Notebook on a three-helix minibinder against a tetratricopeptide repeat protein

The target is a tetratricopeptide repeat protein from Agaricomycetes, a member of a helical repeat family that often serves as a docking surface for other proteins.

Target sequence: MASHLRPALSIARYMVNRVTFQSLHRSRSRVYLQSRILAPISFKRNATSTTPHSTASDPAEVEALRCLEEGTQKLEEGDVLAAKTLYKRSAEIKRNASSLFNLGVTHYHLKEVDEAIAAWKESIALQPQSPDAHTNLASAYIISPLPRPDLALHHLQHVDRII

The starting design is a minibinder of 63 residues, folded as three helices.

Starting design: MERKFTVEEVAAILYRAMRGPSRLFGDEEMLRILRRFLKAVGLDPDDPEVMERVDRVFRRLSR

Here is the predicted structure of the unmutated complex.
Amino acid sequence: MASHLRPALSIARYMVNRVTFQSLHRSRSRVYLQSRILAPISFKRNATSTTPHSTASDPAEVEALRCLEEGTQKLEEGDVLAAKTLYKRSAEIKRNASSLFNLGVTHYHLKEVDEAIAAWKESIALQPQSPDAHTNLASAYIISPLPRPDLALHHLQHVDRII
Amino acid sequence: MERKFTVEEVAAILYRAMRGPSRLFGDEEMLRILRRFLKAVGLDPDDPEVMERVDRVFRRLSR
């Protein structure tokens, strides 16, 4: 049985090593590298932060966007707990798909699977055609203590219809 | 969990959905997740043929 470890390690190795960290230079960005290295589940950034207050007249929307931006900064710093708090606050001030999506990402990083599912479902309620939210839901249904392969497949099939 | 899945369907679901998230989990944790998922769909992860079929799909999709 020289191969008893090889199939199991091979499967895990393919899943872990599938994405190259030395990917093409022509598509390089901080967001891309962060998604591939630190947080394989992508997260949403809002519009540029250069003029956040000048692009919105609603004070609640302005404050929600500020919390979203600060949460993203904390996530990039590796402070997942602070990021979670800020994304939750952003969505509580004014519901928005980006903060709910990123809240789900923080929950997932903390292995809070049920909370991640709830957040991504809310994000999809606001933006039903988000391929990333559907893909993230599929992964959550796989890692759940009670896995739902039917729901994981359903969301991956939805991604196919979007693209 | 009553829908029947082939080994190949399960492997494709895992490969596609867990390519990114696998970075959050070490090799041993990923193996536990894979085994639990296979058991949930009625497949035996202790069957060498099952695991070889999963590996074959992963090799094919990773080309």

In the starting model, helix 1 of the binder lies along a greasy stretch of the target. Binder residues I13, L14, A17 and M18 sit against target residues A138, S139, I142 and I143, while binder R16 forms a salt bridge with target D160 and its side chain hydrogen-bonds to the backbone of target L156. The loop after helix 1 reaches target Y108, H109 and K111. Helix 2 brings binder R36 and F37 to the target's I143 to P149 segment, and helix 3 rests V54 and F58 near target I11 and M15.

Nothing here has been tested at the bench: the structures, and every effect on binding, are model predictions. Each variant is compared with the parent, the running best, and its replacements are carried forward only if it is predicted to beat that parent.

The first variant changes Y to P at position 15, in helix 1 of the binder. It underperforms the parent in silico. Y15 lies against target R18, and P15 keeps no lasting contact there. The pose shifts, and M18 loses its hold on target S139 and I143. Proline fits poorly inside a helix, which may be why the damage spreads beyond one side chain.

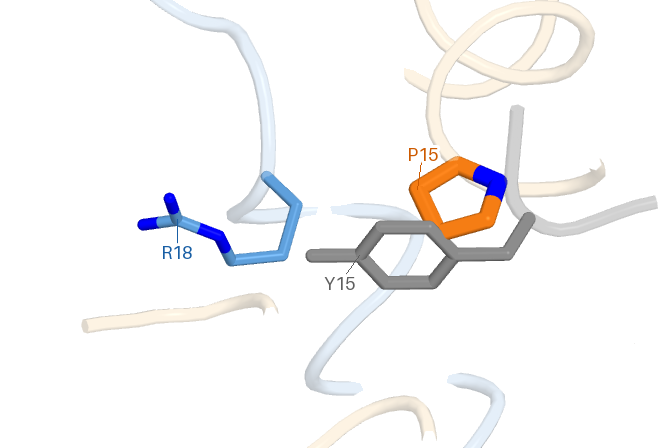
Y to P at position 15, with the old side chain in gray, the new one in orange and target residue R18 in blue. Throughout, dashed lines are the polar contacts of just the one model drawn; only those that persist from model to model count as bonds in the text.

The next variant carries two replacements, F to L at position 37 in helix 2 and F to L at position 58 in helix 3. It is predicted to weaken binding by a wide margin. In the parent, F37 covers target I142, P147 and P149, and F58 covers target I11 and M15. The model settles on no reliable placement for the variant, so its new contacts can't be read. Leucine is still hydrophobic, so lost greasiness is not an obvious cause, and the two positions can't be separated.

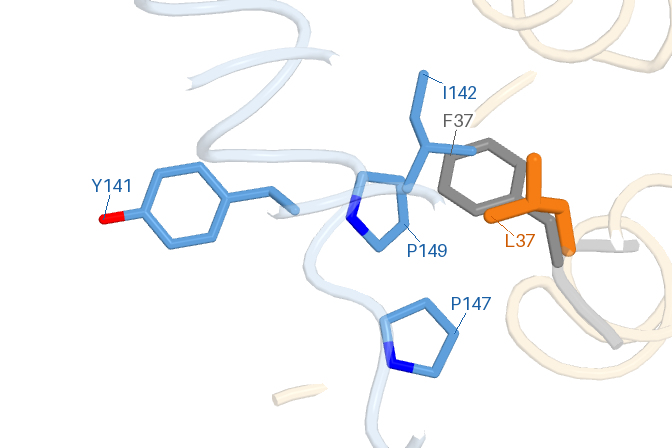
F to L at position 37, laid onto the earlier design's pose, near target residues Y141, I142, P147 and P149.

Here E becomes P at position 29 in helix 2, and F becomes V at position 58 in helix 3. The pair is predicted to impair binding severely. E29 has a salt bridge with target K111 that proline, having no charge, cannot make. V58 moves from target I11 and M15 to target Y14. The whole pose shifts, and although S22 gains a hydrogen bond to target N136, M18 loses target S139 and I142. Either replacement could be responsible.

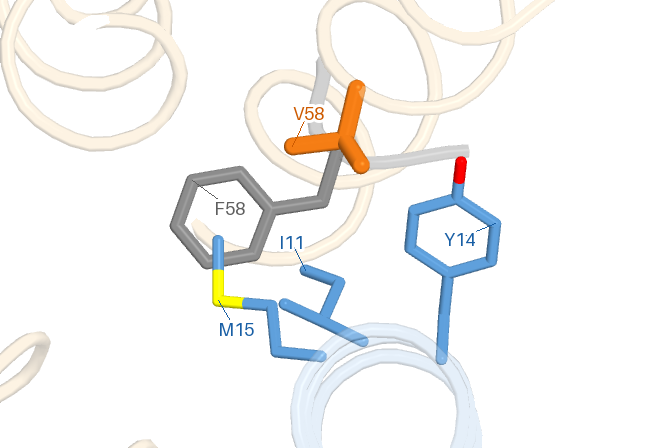
F to V at position 58, with target residues I11, Y14 and M15.

This variant has a single replacement, F to A at position 37. It falls far below the parent in the predictions. F37 spans target I142, P147 and P149, whereas A37 keeps only I142. The pose also moves, and R16 loses its hydrogen bond to the backbone of target L156. Alanine is probably too small to fill the space beside the two prolines.

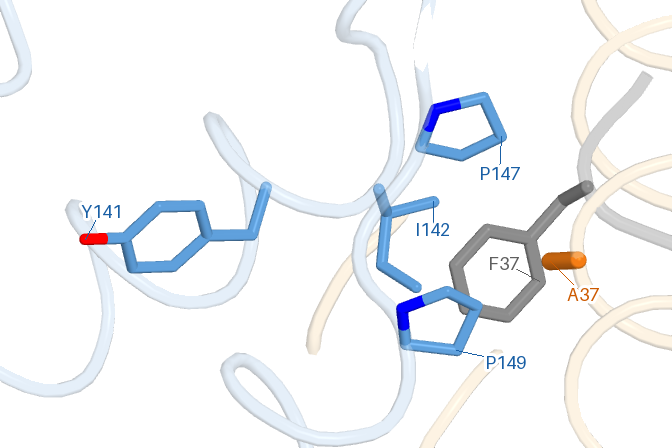
F to A at position 37, with target residues Y141, I142, P147 and P149.

The replacement now is R to Y at position 19, near the end of helix 1. Predicted binding drops sharply. R19 only grazes target M15, R18 and V19, and the tyrosine version gives no dependable pose to compare. Such light contacts don't explain so large a loss.

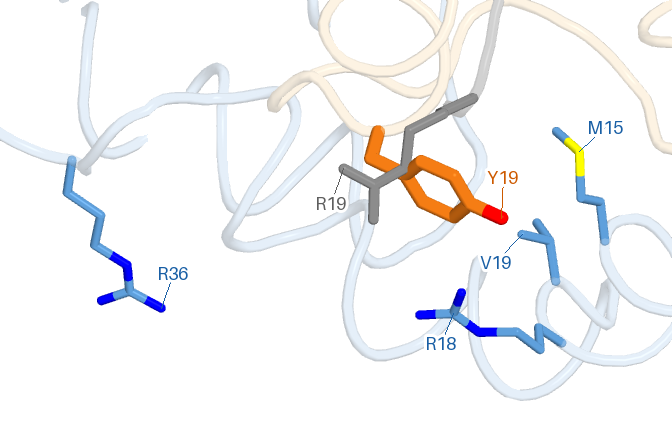
R to Y at position 19, with target residues M15, R18, V19 and R36.

At position 54, in helix 3, V is changed to K. The variant is expected to bind much more weakly than the parent. V54 rests on target I11, and K54 finds no stable partner. The pose shifts: P21 picks up target D132 and T135, but M18 gives up S139, I142 and I143. A likely reason is that a charged lysine is a poor match for a greasy isoleucine.

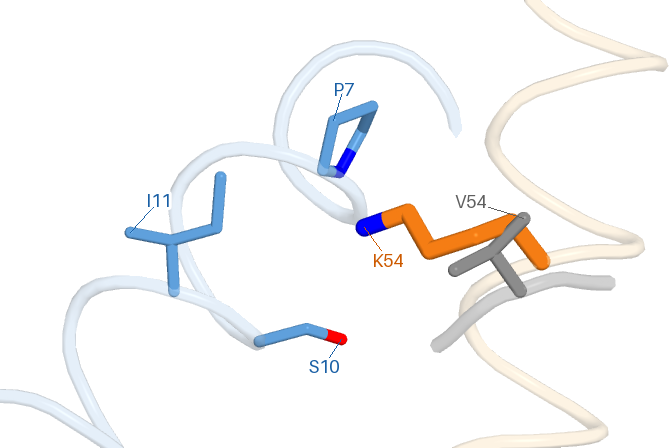
V to K at position 54, with target residues P7, S10 and I11.

The loop between helices 1 and 2 is altered next, with G to D at position 20. This variant, too, is predicted to impair binding strongly. G20 passes close to target P40 with little real contact, and the model has no trustworthy placement for D20. Glycine has no side chain, so any larger residue may be crowded at this spot.

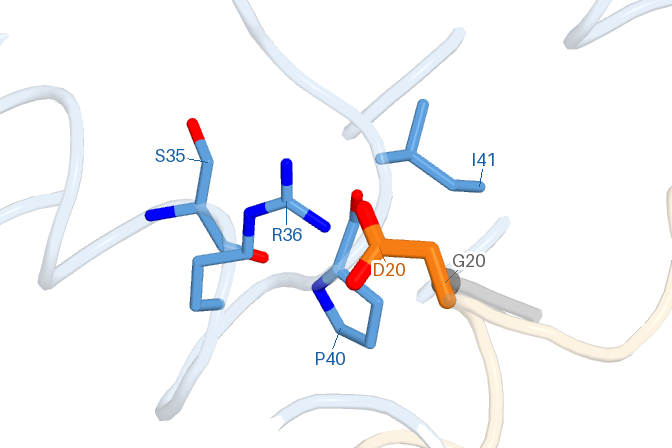
G to D at position 20, laid onto the earlier design's pose, near target residues S35, R36, P40 and I41.

Two replacements come together here, L to V at position 24 in the loop and E to Q at position 28 in helix 2. In silico the variant performs about level with the parent, so the parent stays. L24 touches target P40, Y108 and H109; V24 keeps Y108 and H109 and trades P40 for K111. Position 28 makes no lasting contact before or after. One hydrophobic side chain standing in for another may account for the small net effect.

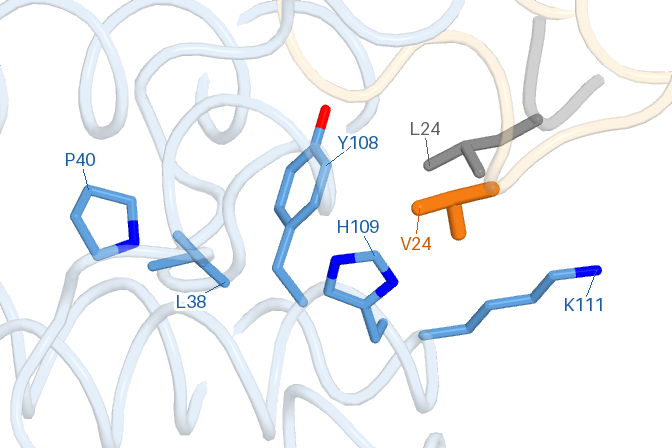
L to V at position 24, with target residues L38, P40, Y108, H109 and K111.

The next pair is F to V at position 25 in the loop and F to H at position 58 in helix 3. It is predicted to weaken binding greatly. F25 sits on target K111 and I143, F58 on target I11 and M15, and both new side chains end without lasting contacts. The pose shifts, and F37 and A40 each lose target P147. Two aromatic anchors go at once, one for a smaller residue and one for a more polar one, so the loss can't be assigned to either.

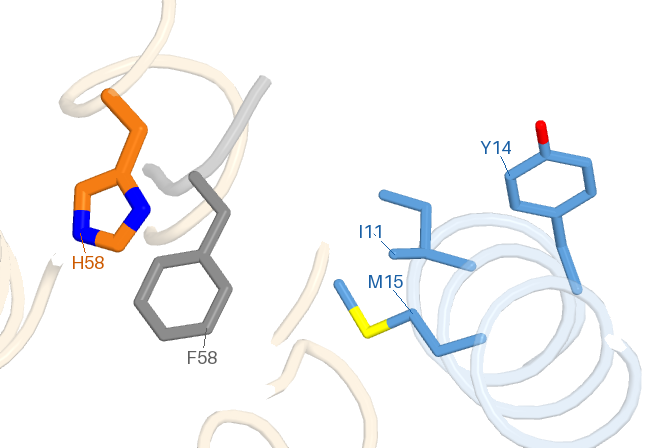
F to H at position 58, with target residues I11, Y14 and M15.

Helix 2 is changed at position 36, R to L. The variant underperforms the parent in silico by a large margin. The side chain of R36 hydrogen-bonds to the backbone of target I143 and S144 and also lies against P145. No reliable pose emerges for L36. Leucine's side chain cannot form hydrogen bonds, which probably costs the design this link.

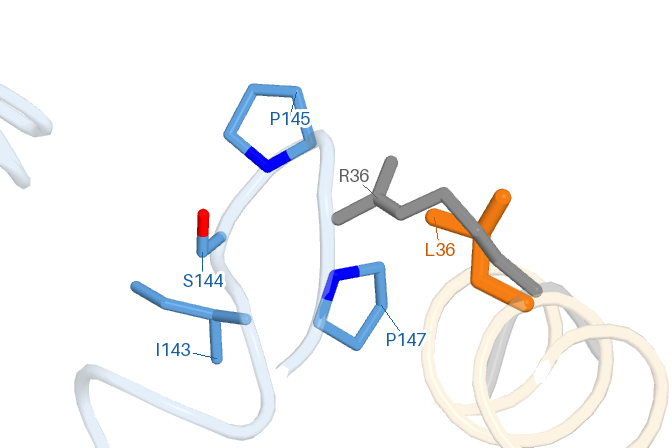
R to L at position 36, laid onto the earlier design's pose, near target residues I143, S144, P145 and P147.

At position 28, in helix 2, E is replaced by N. Binding is predicted to be much weaker. Yet neither E28 nor N28 has a lasting contact with the target, and the one recorded change elsewhere is a gain, M51 against target I11. The contacts offer no explanation, and glutamine at this position, paired with L24V, came out neutral.

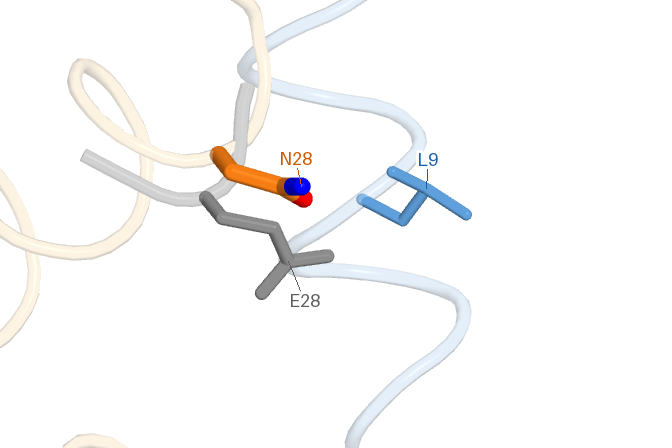
E to N at position 28, with target residue L9.

This variant combines L to A at position 24 in the loop with F to V at position 37 in helix 2. It is predicted to strengthen binding and becomes the new parent, so A24 and V37 are both carried forward. A24 gives up most of L24's contact, leaving only a light touch on target Y108 and K111, and P21 loses target I41. V37, though smaller than phenylalanine, still reaches target I142, P147 and P149. That may be why it avoids the fate of A37, but the gain belongs to the pair, as neither replacement was tried alone.

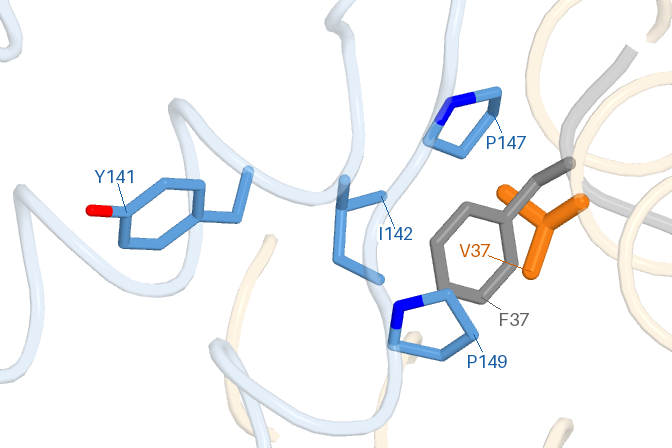
F to V at position 37, with target residues Y141, I142, P147 and P149.

Against this new parent, position 20 in the loop goes from G to R. The variant is predicted to bind far less well. In the new parent, the backbone of G20 hydrogen-bonds to target R36; with R20 the model commits to no clear pose. Aspartate failed here in the predictions as well, and the two carry opposite charges, so added bulk is a likelier common cause than charge.

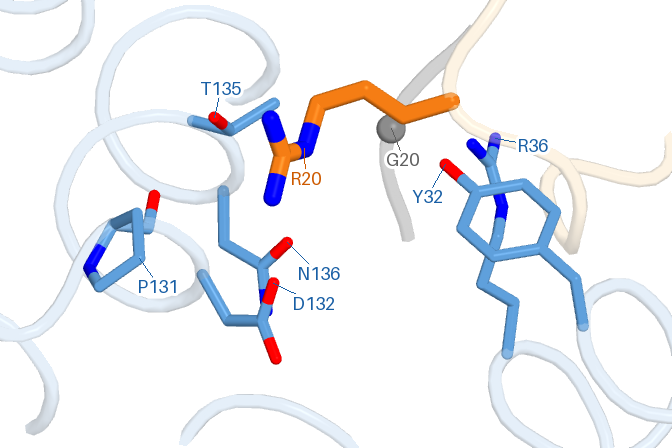
G to R at position 20, laid onto the earlier design's pose, near target residues Y32, R36, P131, D132, T135 and N136.

Two arginines are replaced together, R to G at position 19 in helix 1 and R to P at position 23 in the loop. The result is a steep predicted loss. R19 comes only lightly near target R36, while R23 lies against target V16. The variant's own contacts can't be read with any confidence. Glycine and proline both alter how a backbone can bend, which may matter here, but the pair can't be untangled.

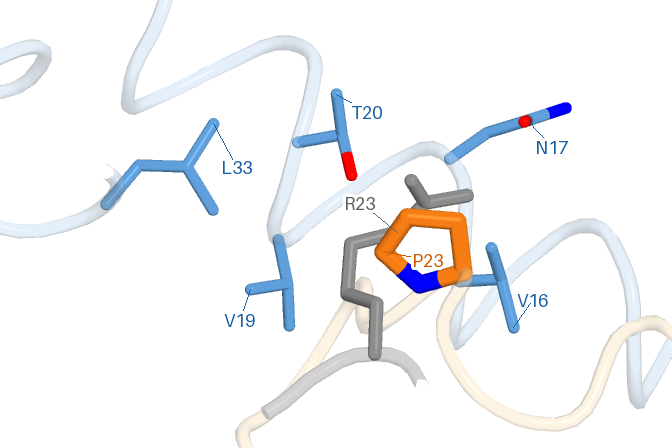
R to P at position 23, laid onto the earlier design's pose, near target residues V16, N17, V19, T20 and L33.

At position 40, in helix 2, A gives way to S. Predicted binding is essentially unchanged, and the parent is kept. A40 sits against target P147, and S40 does the same. Serine is only slightly larger than alanine, which is probably why the surface accepts it.

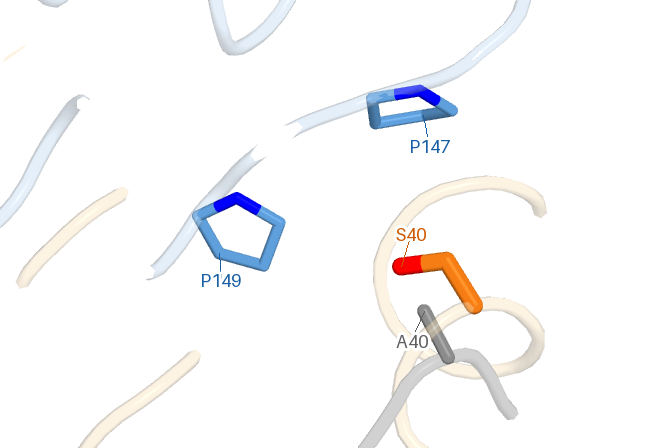
A to S at position 40, with target residues P147 and P149.

Helix 3 is altered at position 58, F to W. The variant is predicted to impair binding badly. F58 in this parent touches target I11, Y14 and M15, and the model can't place W58 with confidence. Tryptophan is also aromatic but larger, so it may simply not fit.

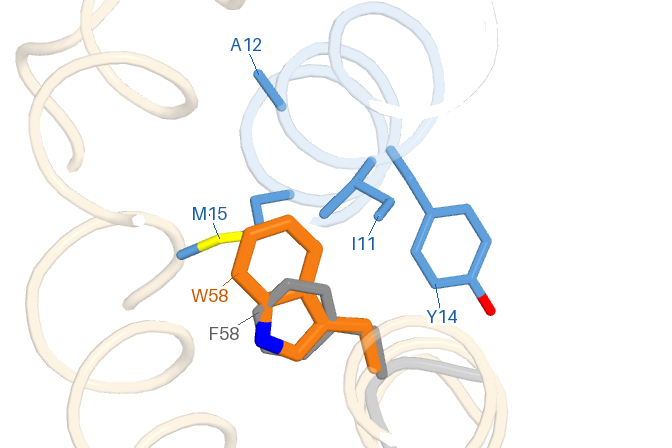
F to W at position 58, laid onto the earlier design's pose, near target residues I11, A12, Y14 and M15.

In helix 1, position 18 changes from M to Y. Here again the model expects much weaker binding. M18 nestles against target S139, I142 and I143, and no firm pose is found with Y18. A bulky, rigid ring is probably harder to accommodate than methionine's flexible chain.

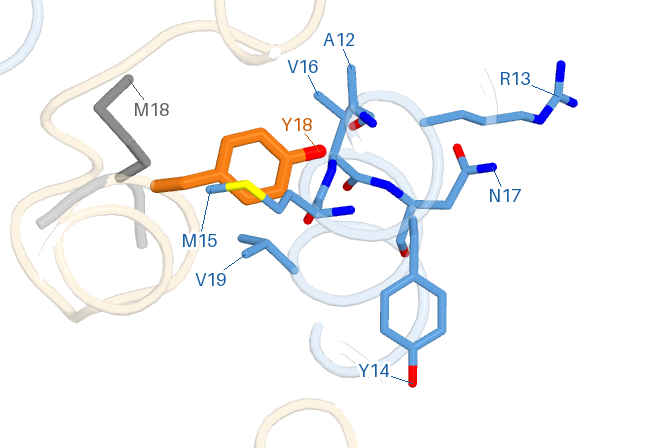
M to Y at position 18, laid onto the earlier design's pose, near target residues A12, R13, Y14, M15, V16, N17 and V19.

Also in helix 1, position 12 is switched from A to E. The variant outperforms the parent in silico, and E12 is carried forward. Neither A12 nor E12 has a lasting contact with the target, while M30 and F58 both lose target M15. The contacts therefore don't account for the gain.

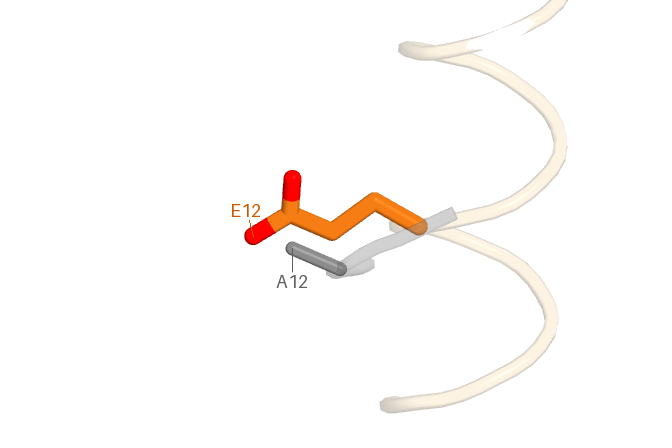
A to E at position 12, where no target residue is close enough to be drawn.

This is the overall best design, carrying E12, A24 and V37, and it is predicted to bind far better than the starting design.

Final design: MERKFTVEEVAEILYRAMRGPSRAFGDEEMLRILRRVLKAVGLDPDDPEVMERVDRVFRRLSR

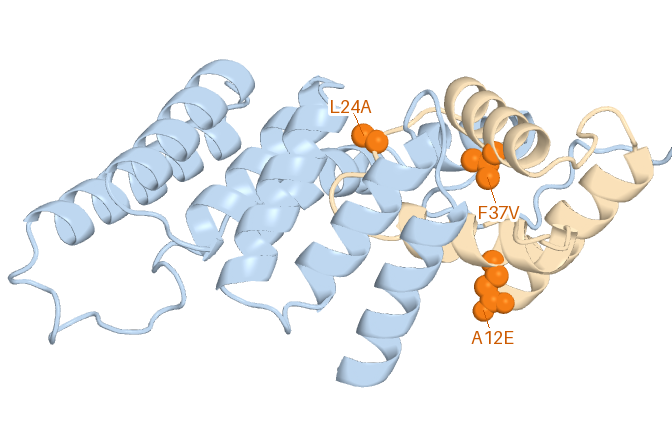
The whole final complex, with the target in pale blue, the binder in pale orange and the side chains that differ from the start as orange spheres.

The predictions favor a binder that keeps helices 1 and 2 on the target's I142 to P149 region. In the final model, binder I13, L14, M18 and I33 supply hydrophobic contacts there. Only M18 among them was varied, and a large aromatic in its place is disfavored. Position 37 wants a hydrophobic side chain that still reaches target I142, P147 and P149: valine does so in the improved pair, while alanine alone falls short. Leucine there was tried only alongside a change at 58, so it remains unsettled. Position 40 suits a small residue, alanine or serine.

Polar links frame this greasy center. Arginine at 36 is favored for its hydrogen bonds to the backbone of target I143 and S144, and leucine is a poor substitute. R16, with target L156 and D160, and E29, with target K111, look worth keeping, though R16 was never varied and E29 only in a pair.

Glycine is favored at position 20, since both charged replacements did badly. Proline is best avoided at 15, and lysine at 54. Phenylalanine is the safest choice at 58, although only tryptophan was tried there alone and the final model shows no lasting contact for F58. Position 24 tolerates valine or alanine, on paired evidence only. Tyrosine at 19 and asparagine at 28 are disfavored, and glutamate at 12 favored, for reasons the contacts don't reveal. Finally, binder R59 ends up near target R6, a pairing of like charges that a binder would generally do better to avoid.